User: The target is the leucine-responsive regulatory protein of Pseudomonadota, a bacterial transcription regulator. Its site combines a strand with a neighboring, largely nonpolar helical surface.

Target sequence: MARPALNRSDRRILEILQGDGRLTNLELAERVSLSPSACLRRVRALEEAGVIRRYAAIVDPGKVGLGLRAFVTVKLEKRGRMPTDVFTKAVQDWPEVVGCHSTTGDMDYLLRVHVEDLEHFSRFVMDSLLKHPGVLDVKSSFVLEEVKETTALPLAHLGT

Starting minibinder: GKSAKSSIEFDWNPKGFEESLKSIVDFFELNKNSEFSDLAQEAILLLLRFMKENGLKDKEQIEILKSVAKKLDIKYRKKAEEYLKFF

Co-folded model of the target and the binder:
Amino acid sequence: MARPALNRSDRRILEILQGDGRLTNLELAERVSLSPSACLRRVRALEEAGVIRRYAAIVDPGKVGLGLRAFVTVKLEKRGRMPTDVFTKAVQDWPEVVGCHSTTGDMDYLLRVHVEDLEHFSRFVMDSLLKHPGVLDVKSSFVLEEVKETTALPLAHLGT
Amino acid sequence: GKSAKSSIEFDWNPKGFEESLKSIVDFFELNKNSEFSDLAQEAILLLLRFMKENGLKDKEQIEILKSVAKKLDIKYRKKAEEYLKFF
Repeated sequence: MARPALNRSDRRILEILQGDGRLTNLELAERVSLSPSACLRRVRALEEAGVIRRYAAIVDPGKVGLGLRAFVTVKLEKRGRMPTDVFTKAVQDWPEVVGCHSTTGDMDYLLRVHVEDLEHFSRFVMDSLLKHPGVLDVKSSFVLEEVKETTALPLAHLGT
Repeated sequence: GKSAKSSIEFDWNPKGFEESLKSIVDFFELNKNSEFSDLAQEAILLLLRFMKENGLKDKEQIEILKSVAKKLDIKYRKKAEEYLKFF
């Protein structure tokens, strides 16, 4: 499916909403120099097309007791009877895993993990991850500093 | 001399334990007086627990961890000494 055609106002709407999704339609319309009705139509078009996927609060992990973030790489055995989608389905059931990507290289998956502390992390790895059939290797790196974290996508390629 | 390390890496395969040990001990020595002091000491406890649970018995590695354990704050040192009883 070809991507939706996005005009200059659409790019501006996306840039603004990625920074503050709780703006009223009136406030948004003022910022993008559209009438409220035109702005509402564009926002609804972006939502219906799936360009805006959803709205969600962004929670600070430290303030809710999730004091440790880790990146975990996983290598699976390449056996014919253990397809990768078995692992990816299991990942959906692990609340500690907030991101999981299949990557190129020697390891198969990169997991982003949020836990309370190292004890919680150790239980997750030993009780969930290492016990999953076909897991051959697991390596962990612990985050010391969040240098940059944003949900905002770069939209400059959409033009002026 | 060696560069200061800014991260902890842990290999959950027992064959990689030597590298994990080096990484965490270096991190501890760098960070025992920093804002990462508690994390570094918890990581020393992770090494000890991992050795116990996987039956790792290398005497040189045990002596390294005994030496490090003496440098831990009291609450961590008591837990480390409990693990060290099994070696």

How do they meet?

Reply: The binder's strand pairs with target residues V138 to F142, while its second helix lies against target L118 and M126. The binder has 87 residues, so all higher numbers belong to the target. Every structure and outcome here is computed, with no experiment behind it.

User: The first round is E9->L + W12->N + L39->W. What happens?

Reply: Binder W12 nestles among target F121, S122, V125, M126, L130 and V138, while E9 and L39 only graze the target. The mutations are predicted to destabilize the complex greatly, and no reliable pose emerges. Losing the large ring is a plausible cause, though it is not isolated.

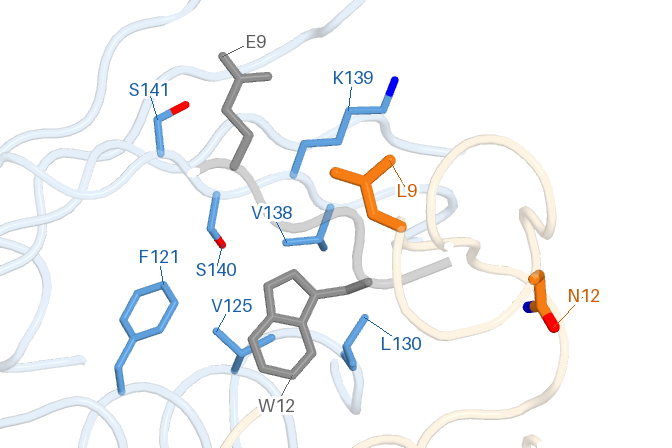
W12->N and E9->L, overlaid on the earlier pose near target F121, V138 and S140, with old side chains gray, new ones orange and target residues blue. Each close-up shows one of several predicted models, with close polar atoms joined by dashes; the text follows the consensus of the predictions, so the two can differ.

User: What about E9->Y + W12->V + F50->M?

Reply: Besides E9 and W12, this changes F50, which skims target M126. The variant scores below the starting design and cannot be placed confidently. Valine is nonpolar, but probably too small to replace tryptophan.

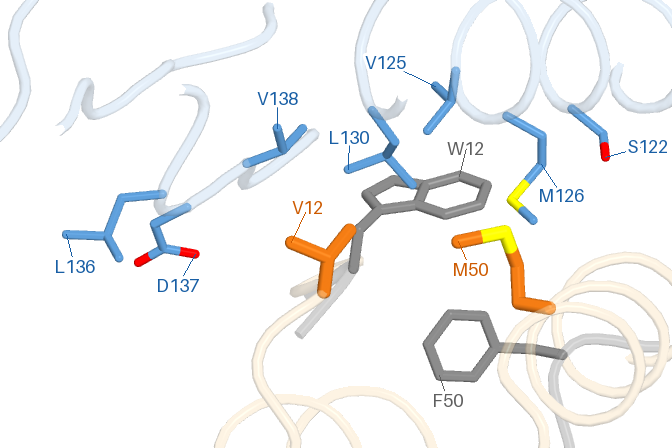
W12->V and F50->M near target V125, M126 and L130.

User: And I8->L + F36->Y + E42->Q?

Reply: These residues rest on target F142, L144 and L118, respectively. The modelled interaction gets stronger, making this the working design, on which further mutations build. L8 and Y36 keep the old contacts, and Q42 adds a hydrogen bond to the L118 backbone. Binder E9 and R49 also settle against S141 and M126. Glutamine can donate a hydrogen bond where glutamate cannot, which may contribute.

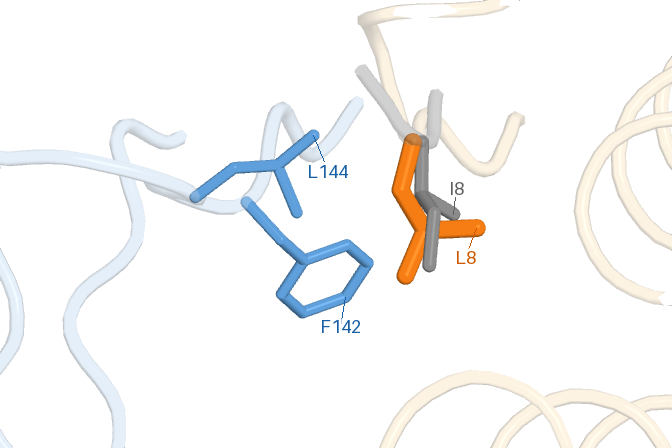
I8->L beside target F142 and L144.

User: How does E53->Y + N54->A fare?

Reply: E53 lies against target M126, and N54 has no lasting contact. The pair is predicted to stabilize the complex and is carried forward. Y53 covers both M126 and L130, while binder K5 reaches L144 and N13 hydrogen-bonds to D137. An aromatic ring probably suits that greasy helical patch better than a carboxylate.

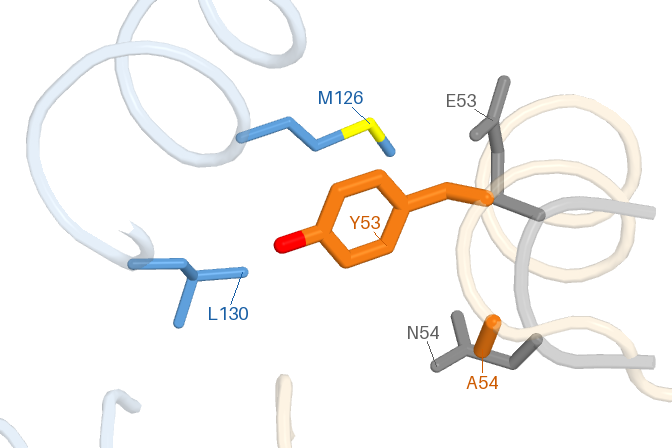
E53->Y and N54->A with target M126 and L130.

User: What does E35->K + R49->W do?

Reply: E35 makes no steady contact, whereas R49 hydrogen-bonds to target S122 and leans on M126. This variant scores far below the working design. W49 keeps M126 but lacks the hydrogen bond, and Y53 loses L130 as K5 loses L144. Either those losses or the charge reversal at 35 could be responsible.

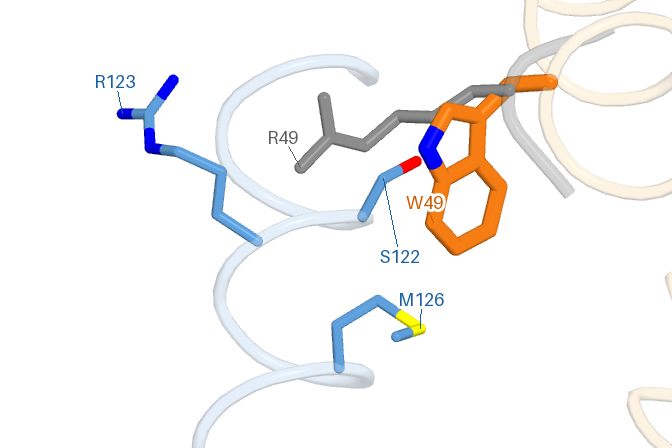
R49->W near target S122, R123 and M126.

User: And Y36->R + L46->V + Y53->F?

Reply: Y36 rests on target L144, L46 brushes L118, S122 and F142, and Y53 covers M126 and L130. The combination is computed to be strongly unfavorable. All three replacements pack against the target, but binder K5 loses L144 and its salt bridge to E145, and N13 loses its bond to D137. The contacts do not reveal which mutation causes this.

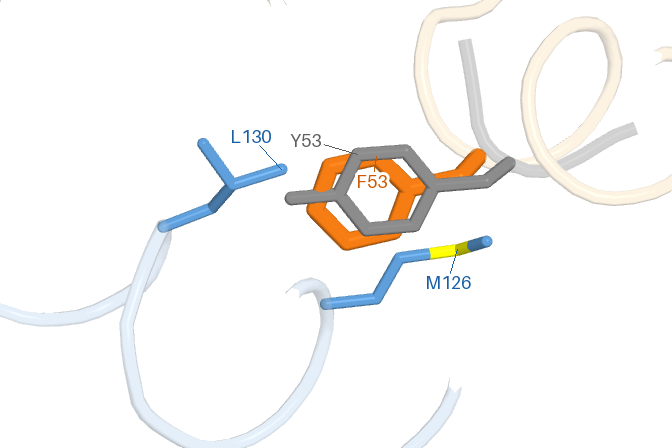
Y53->F beside target M126 and L130.

User: What comes of N13->R + F27->M + Y53->S?

Reply: N13 bonds to target D137, F27 sits against L144, and Y53 spans the helical patch. The result is a much poorer predicted binder. R13 forms a salt bridge with D137 but approaches the positive K139, M27 leaves L144, and S53 hardly reaches M126. Lost nonpolar packing likely outweighs the new charge pair.

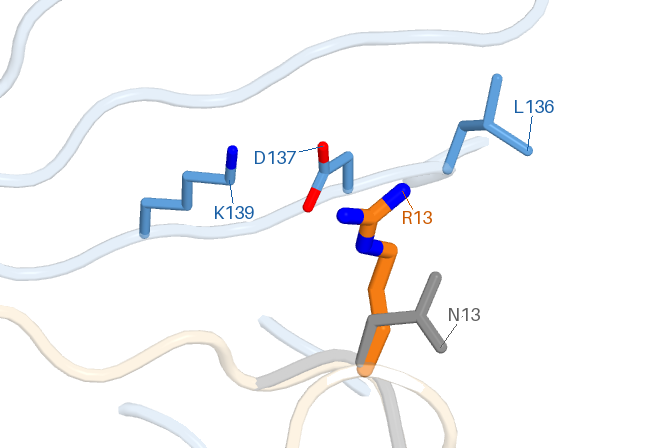
N13->R near target L136, D137 and K139.

User: How about S6->W + Q42->Y?

Reply: S6 grazes target L144, and Q42 both packs and hydrogen-bonds at L118. The modelled interaction gets much weaker. W6 gains no real contact, and Y42 keeps the packing without the bond. That suggests the amide matters, although bulk at 6 could also hurt.

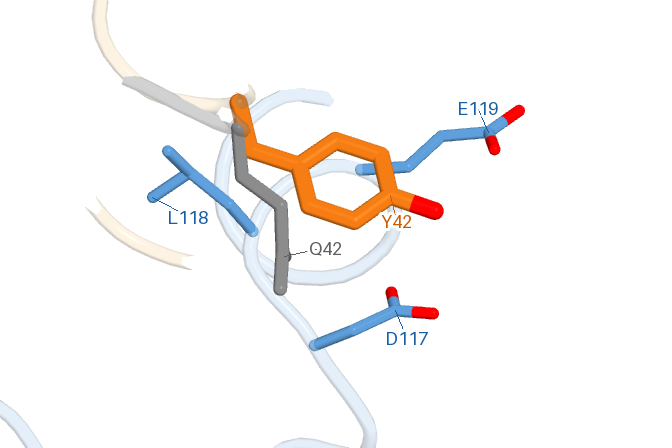
Q42->Y beside target D117, L118 and E119.

User: And W12->I + Q42->Y + Y53->W?

Reply: W12 sits between the target's helix and strand, Q42 bonds to L118, and Y53 covers M126 and L130. These mutations are predicted to destabilize the complex severely, leaving no dependable pose. Each smaller residue at 12 has now coincided with an uncertain pose, suggesting that tryptophan is an anchor.

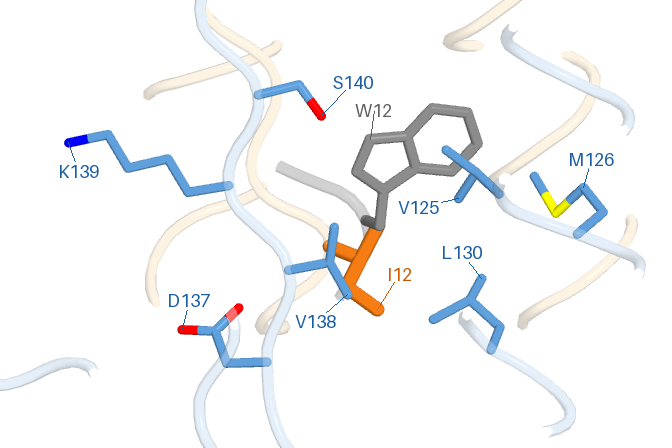
W12->I among target V125, M126, L130 and V138.

User: What happens with L46->M + R49->W + I74->P?

Reply: L46 lightly touches target L118, S122 and F142, R49 contacts S122 and M126, and I74 has no steady partner. The set is computed to be favorable and joins the working design. M46 packs against L118 and F142, perhaps through its longer, flexible reach, and W49 lies on E119 and S122. R49->W also appeared in a much poorer variant, where it lay on M126, so its value may depend on its neighbors.

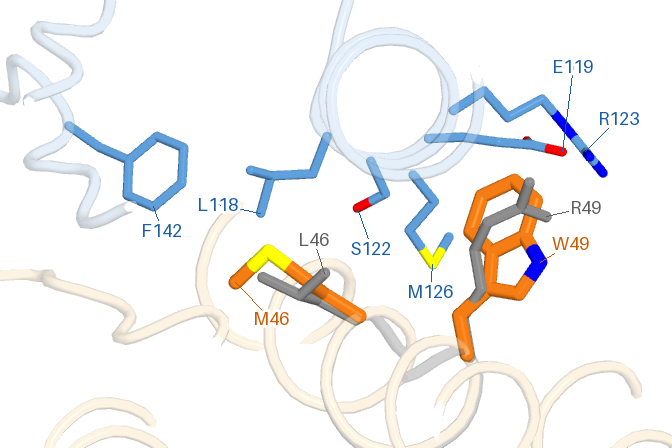
R49->W and L46->M with target L118, E119, S122 and F142.

User: And Y36->M + A43->T + F50->A?

Reply: Y36 rests on target L144, while A43 skims L118 and F50 skims M126 and L130. The variant scores far below the working design, with no trustworthy pose. Positions 43 and 50 might support the binder's own fold, but there are no new contacts to judge by.

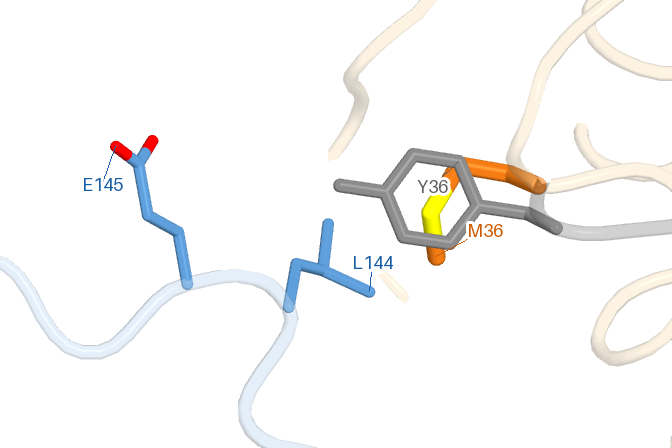
Y36->M near target L144 and E145.

User: What about E9->R + F10->V + D11->L?

Reply: E9 touches target S141, F10 pairs with the S140 backbone, and D11 lies on K139, near the similarly charged D137. The modelled interaction becomes far weaker. Backbone pairing survives and the repulsion disappears, but R9 hardly touches the strand, W12 loses S122 and Y53 loses L130. These strand side chains may help position the aromatic residues nearby.

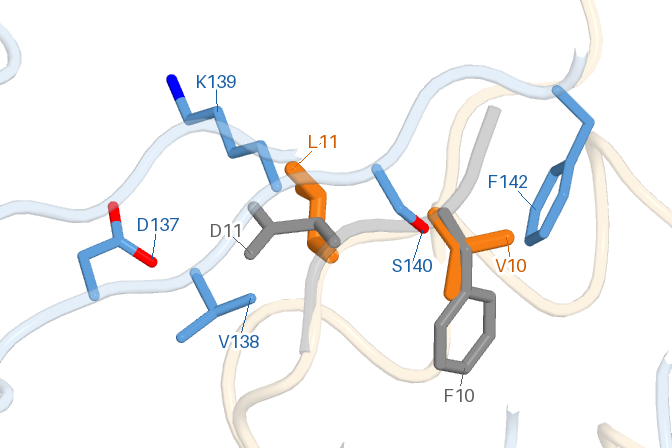
F10->V and D11->L along target D137, K139 and S140.

User: How does L8->F + Y53->M turn out?

Reply: L8 packs against target F142 and shares a backbone hydrogen bond with it, while Y53 covers M126 and L130. This is a poorer predicted binder. F8 keeps the packing but loses the bond, and M53 only brushes M126. Looser strand pairing and reduced helix coverage probably both count.

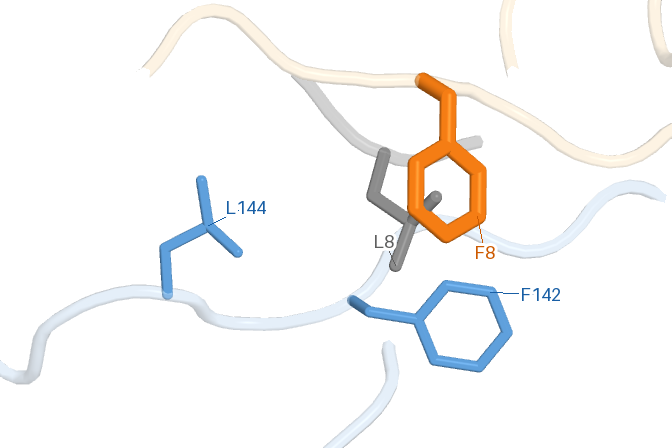
L8->F beside target F142 and L144.

User: And S6->P + W49->R + F87->L?

Reply: S6 grazes target L144, W49 lies on E119 and S122, and F87 has no lasting contact. The variant scores below the working design. R49 touches E119 and M126 but not S122, and E9 loses S141. Tryptophan may fit better alongside M46, though proline could also constrain the loop.

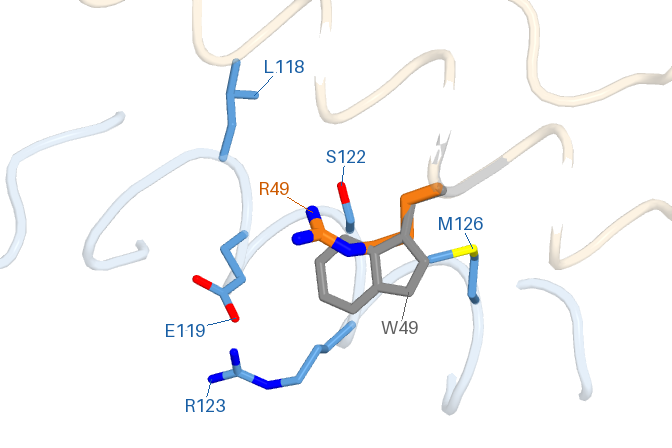
W49->R near target E119, S122 and M126.

User: What does N13->Y + Y36->L + Y53->H give?

Reply: N13 bonds to target D137, Y36 covers L144, and Y53 covers M126 and L130. The change is computed to be highly unfavorable. Y13 touches L130 and L136 through V138 and bonds to the V135 backbone, but L36 and H53 scarcely reach the target. The added contacts apparently cannot replace those of the two original tyrosines.

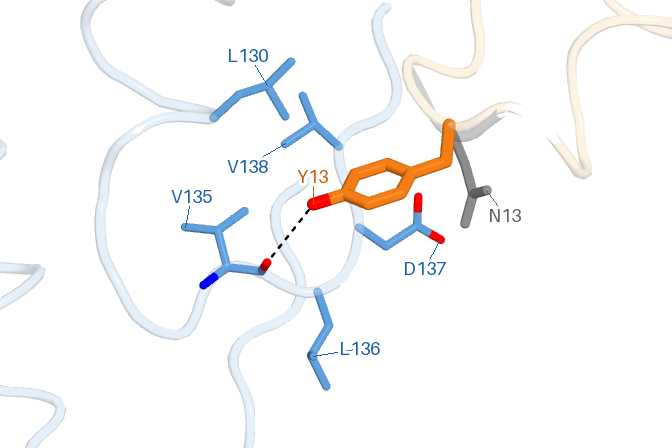
N13->Y with target L130, V135, L136 and D137.

User: And D11->Y + N13->H + Y36->W?

Reply: D11 lies on target K139, N13 bonds to D137, and Y36 rests on L144. The mutations are predicted to destabilize the complex substantially. Y11 retains K139 and W36 adds a bond to the L144 backbone, while H13 only grazes D137. Losing asparagine's bond may matter, but the contacts hardly explain so large a drop.

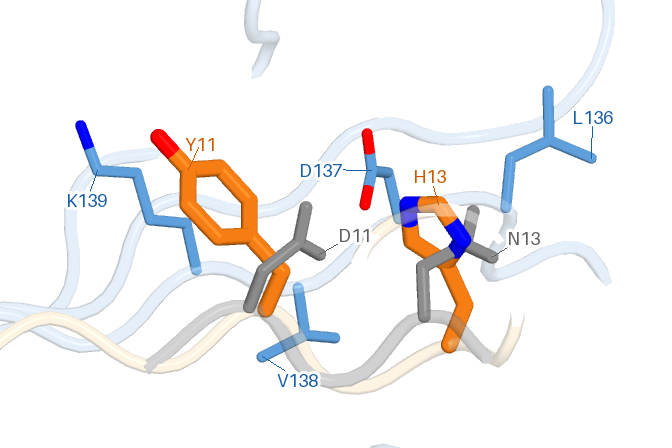
D11->Y and N13->H near target D137 and K139.

User: How about F10->Y + A43->T + Y53->E?

Reply: F10 pairs with target S140, A43 skims L118, and Y53 covers the helical patch. This is a far poorer predicted binder, lacking a reliable pose. Returning a charge to 53 plausibly hurts, and the larger side chains at 10 and 43 could cause crowding.

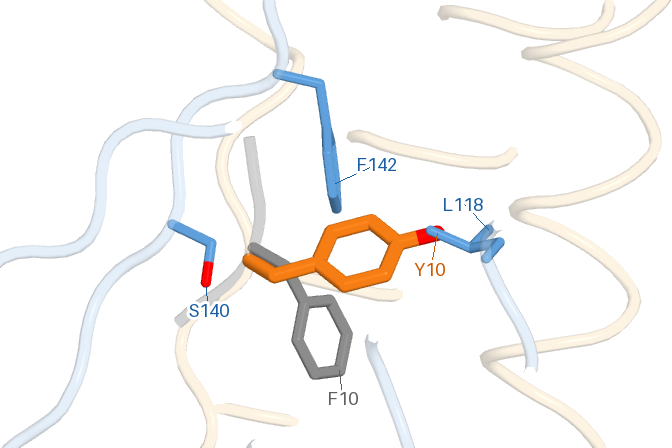
F10->Y near target L118, S140 and F142.

User: What happens with K5->L + L8->I?

Reply: K5 touches target L144 and forms a salt bridge with E145, and L8 pairs with F142. The modelled interaction gets weaker. L5 loses the bridge and barely reaches L144, while I8 packs without the backbone bond. Isoleucine made that bond in the starting design, so the lost lysine may be part of the cause.

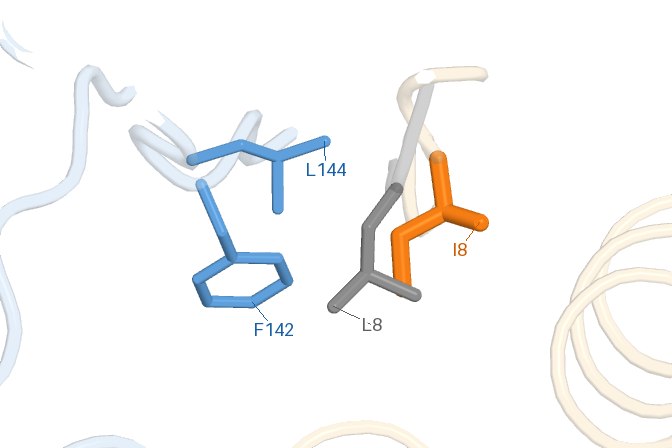
L8->I beside target F142 and L144.

User: Which design comes out best overall?

Reply: It carries I8->L + F36->Y + E42->Q + L46->M + R49->W + E53->Y + N54->A + I74->P. It scores far above the start, and its interface is predicted with confidence.

Final sequence: GKSAKSSLEFDWNPKGFEESLKSIVDFFELNKNSEYSDLAQQAILMLLWFMKYAGLKDKEQIEILKSVAKKLDPKYRKKAEEYLKFF

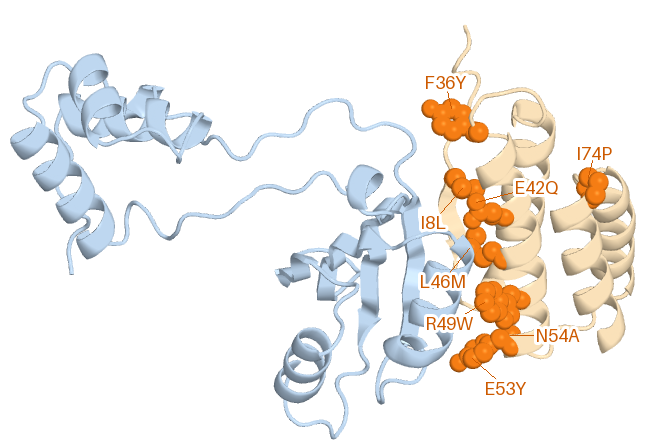
The final complex, with the target pale blue, the binder pale orange and side chains that differ from the start as orange spheres.

User: What does this target want from a binder?

Reply: The predictions favor backbone pairing from binder L8, F10 and W12 to target F142, S140 and V138, with the tryptophan ring filling the nonpolar hollow between strand and helix. On the target's helical surface, they favor a hydrogen-bonding amide at 42 and a flexible nonpolar chain at 46 by L118, tryptophan at 49 over E119 and S122, and tyrosine at 53 across M126 and L130. Around the edges, aromatic residues at 27 and 36 cover L144, lysine at 5 pairs with E145, and asparagine at 13 bonds to D137.

The predictions argue against shrinking W12, putting a small or charged residue at 53, or trading established hydrogen bonds for bulk. Every round changed several residues together, so each of these preferences remains an inference.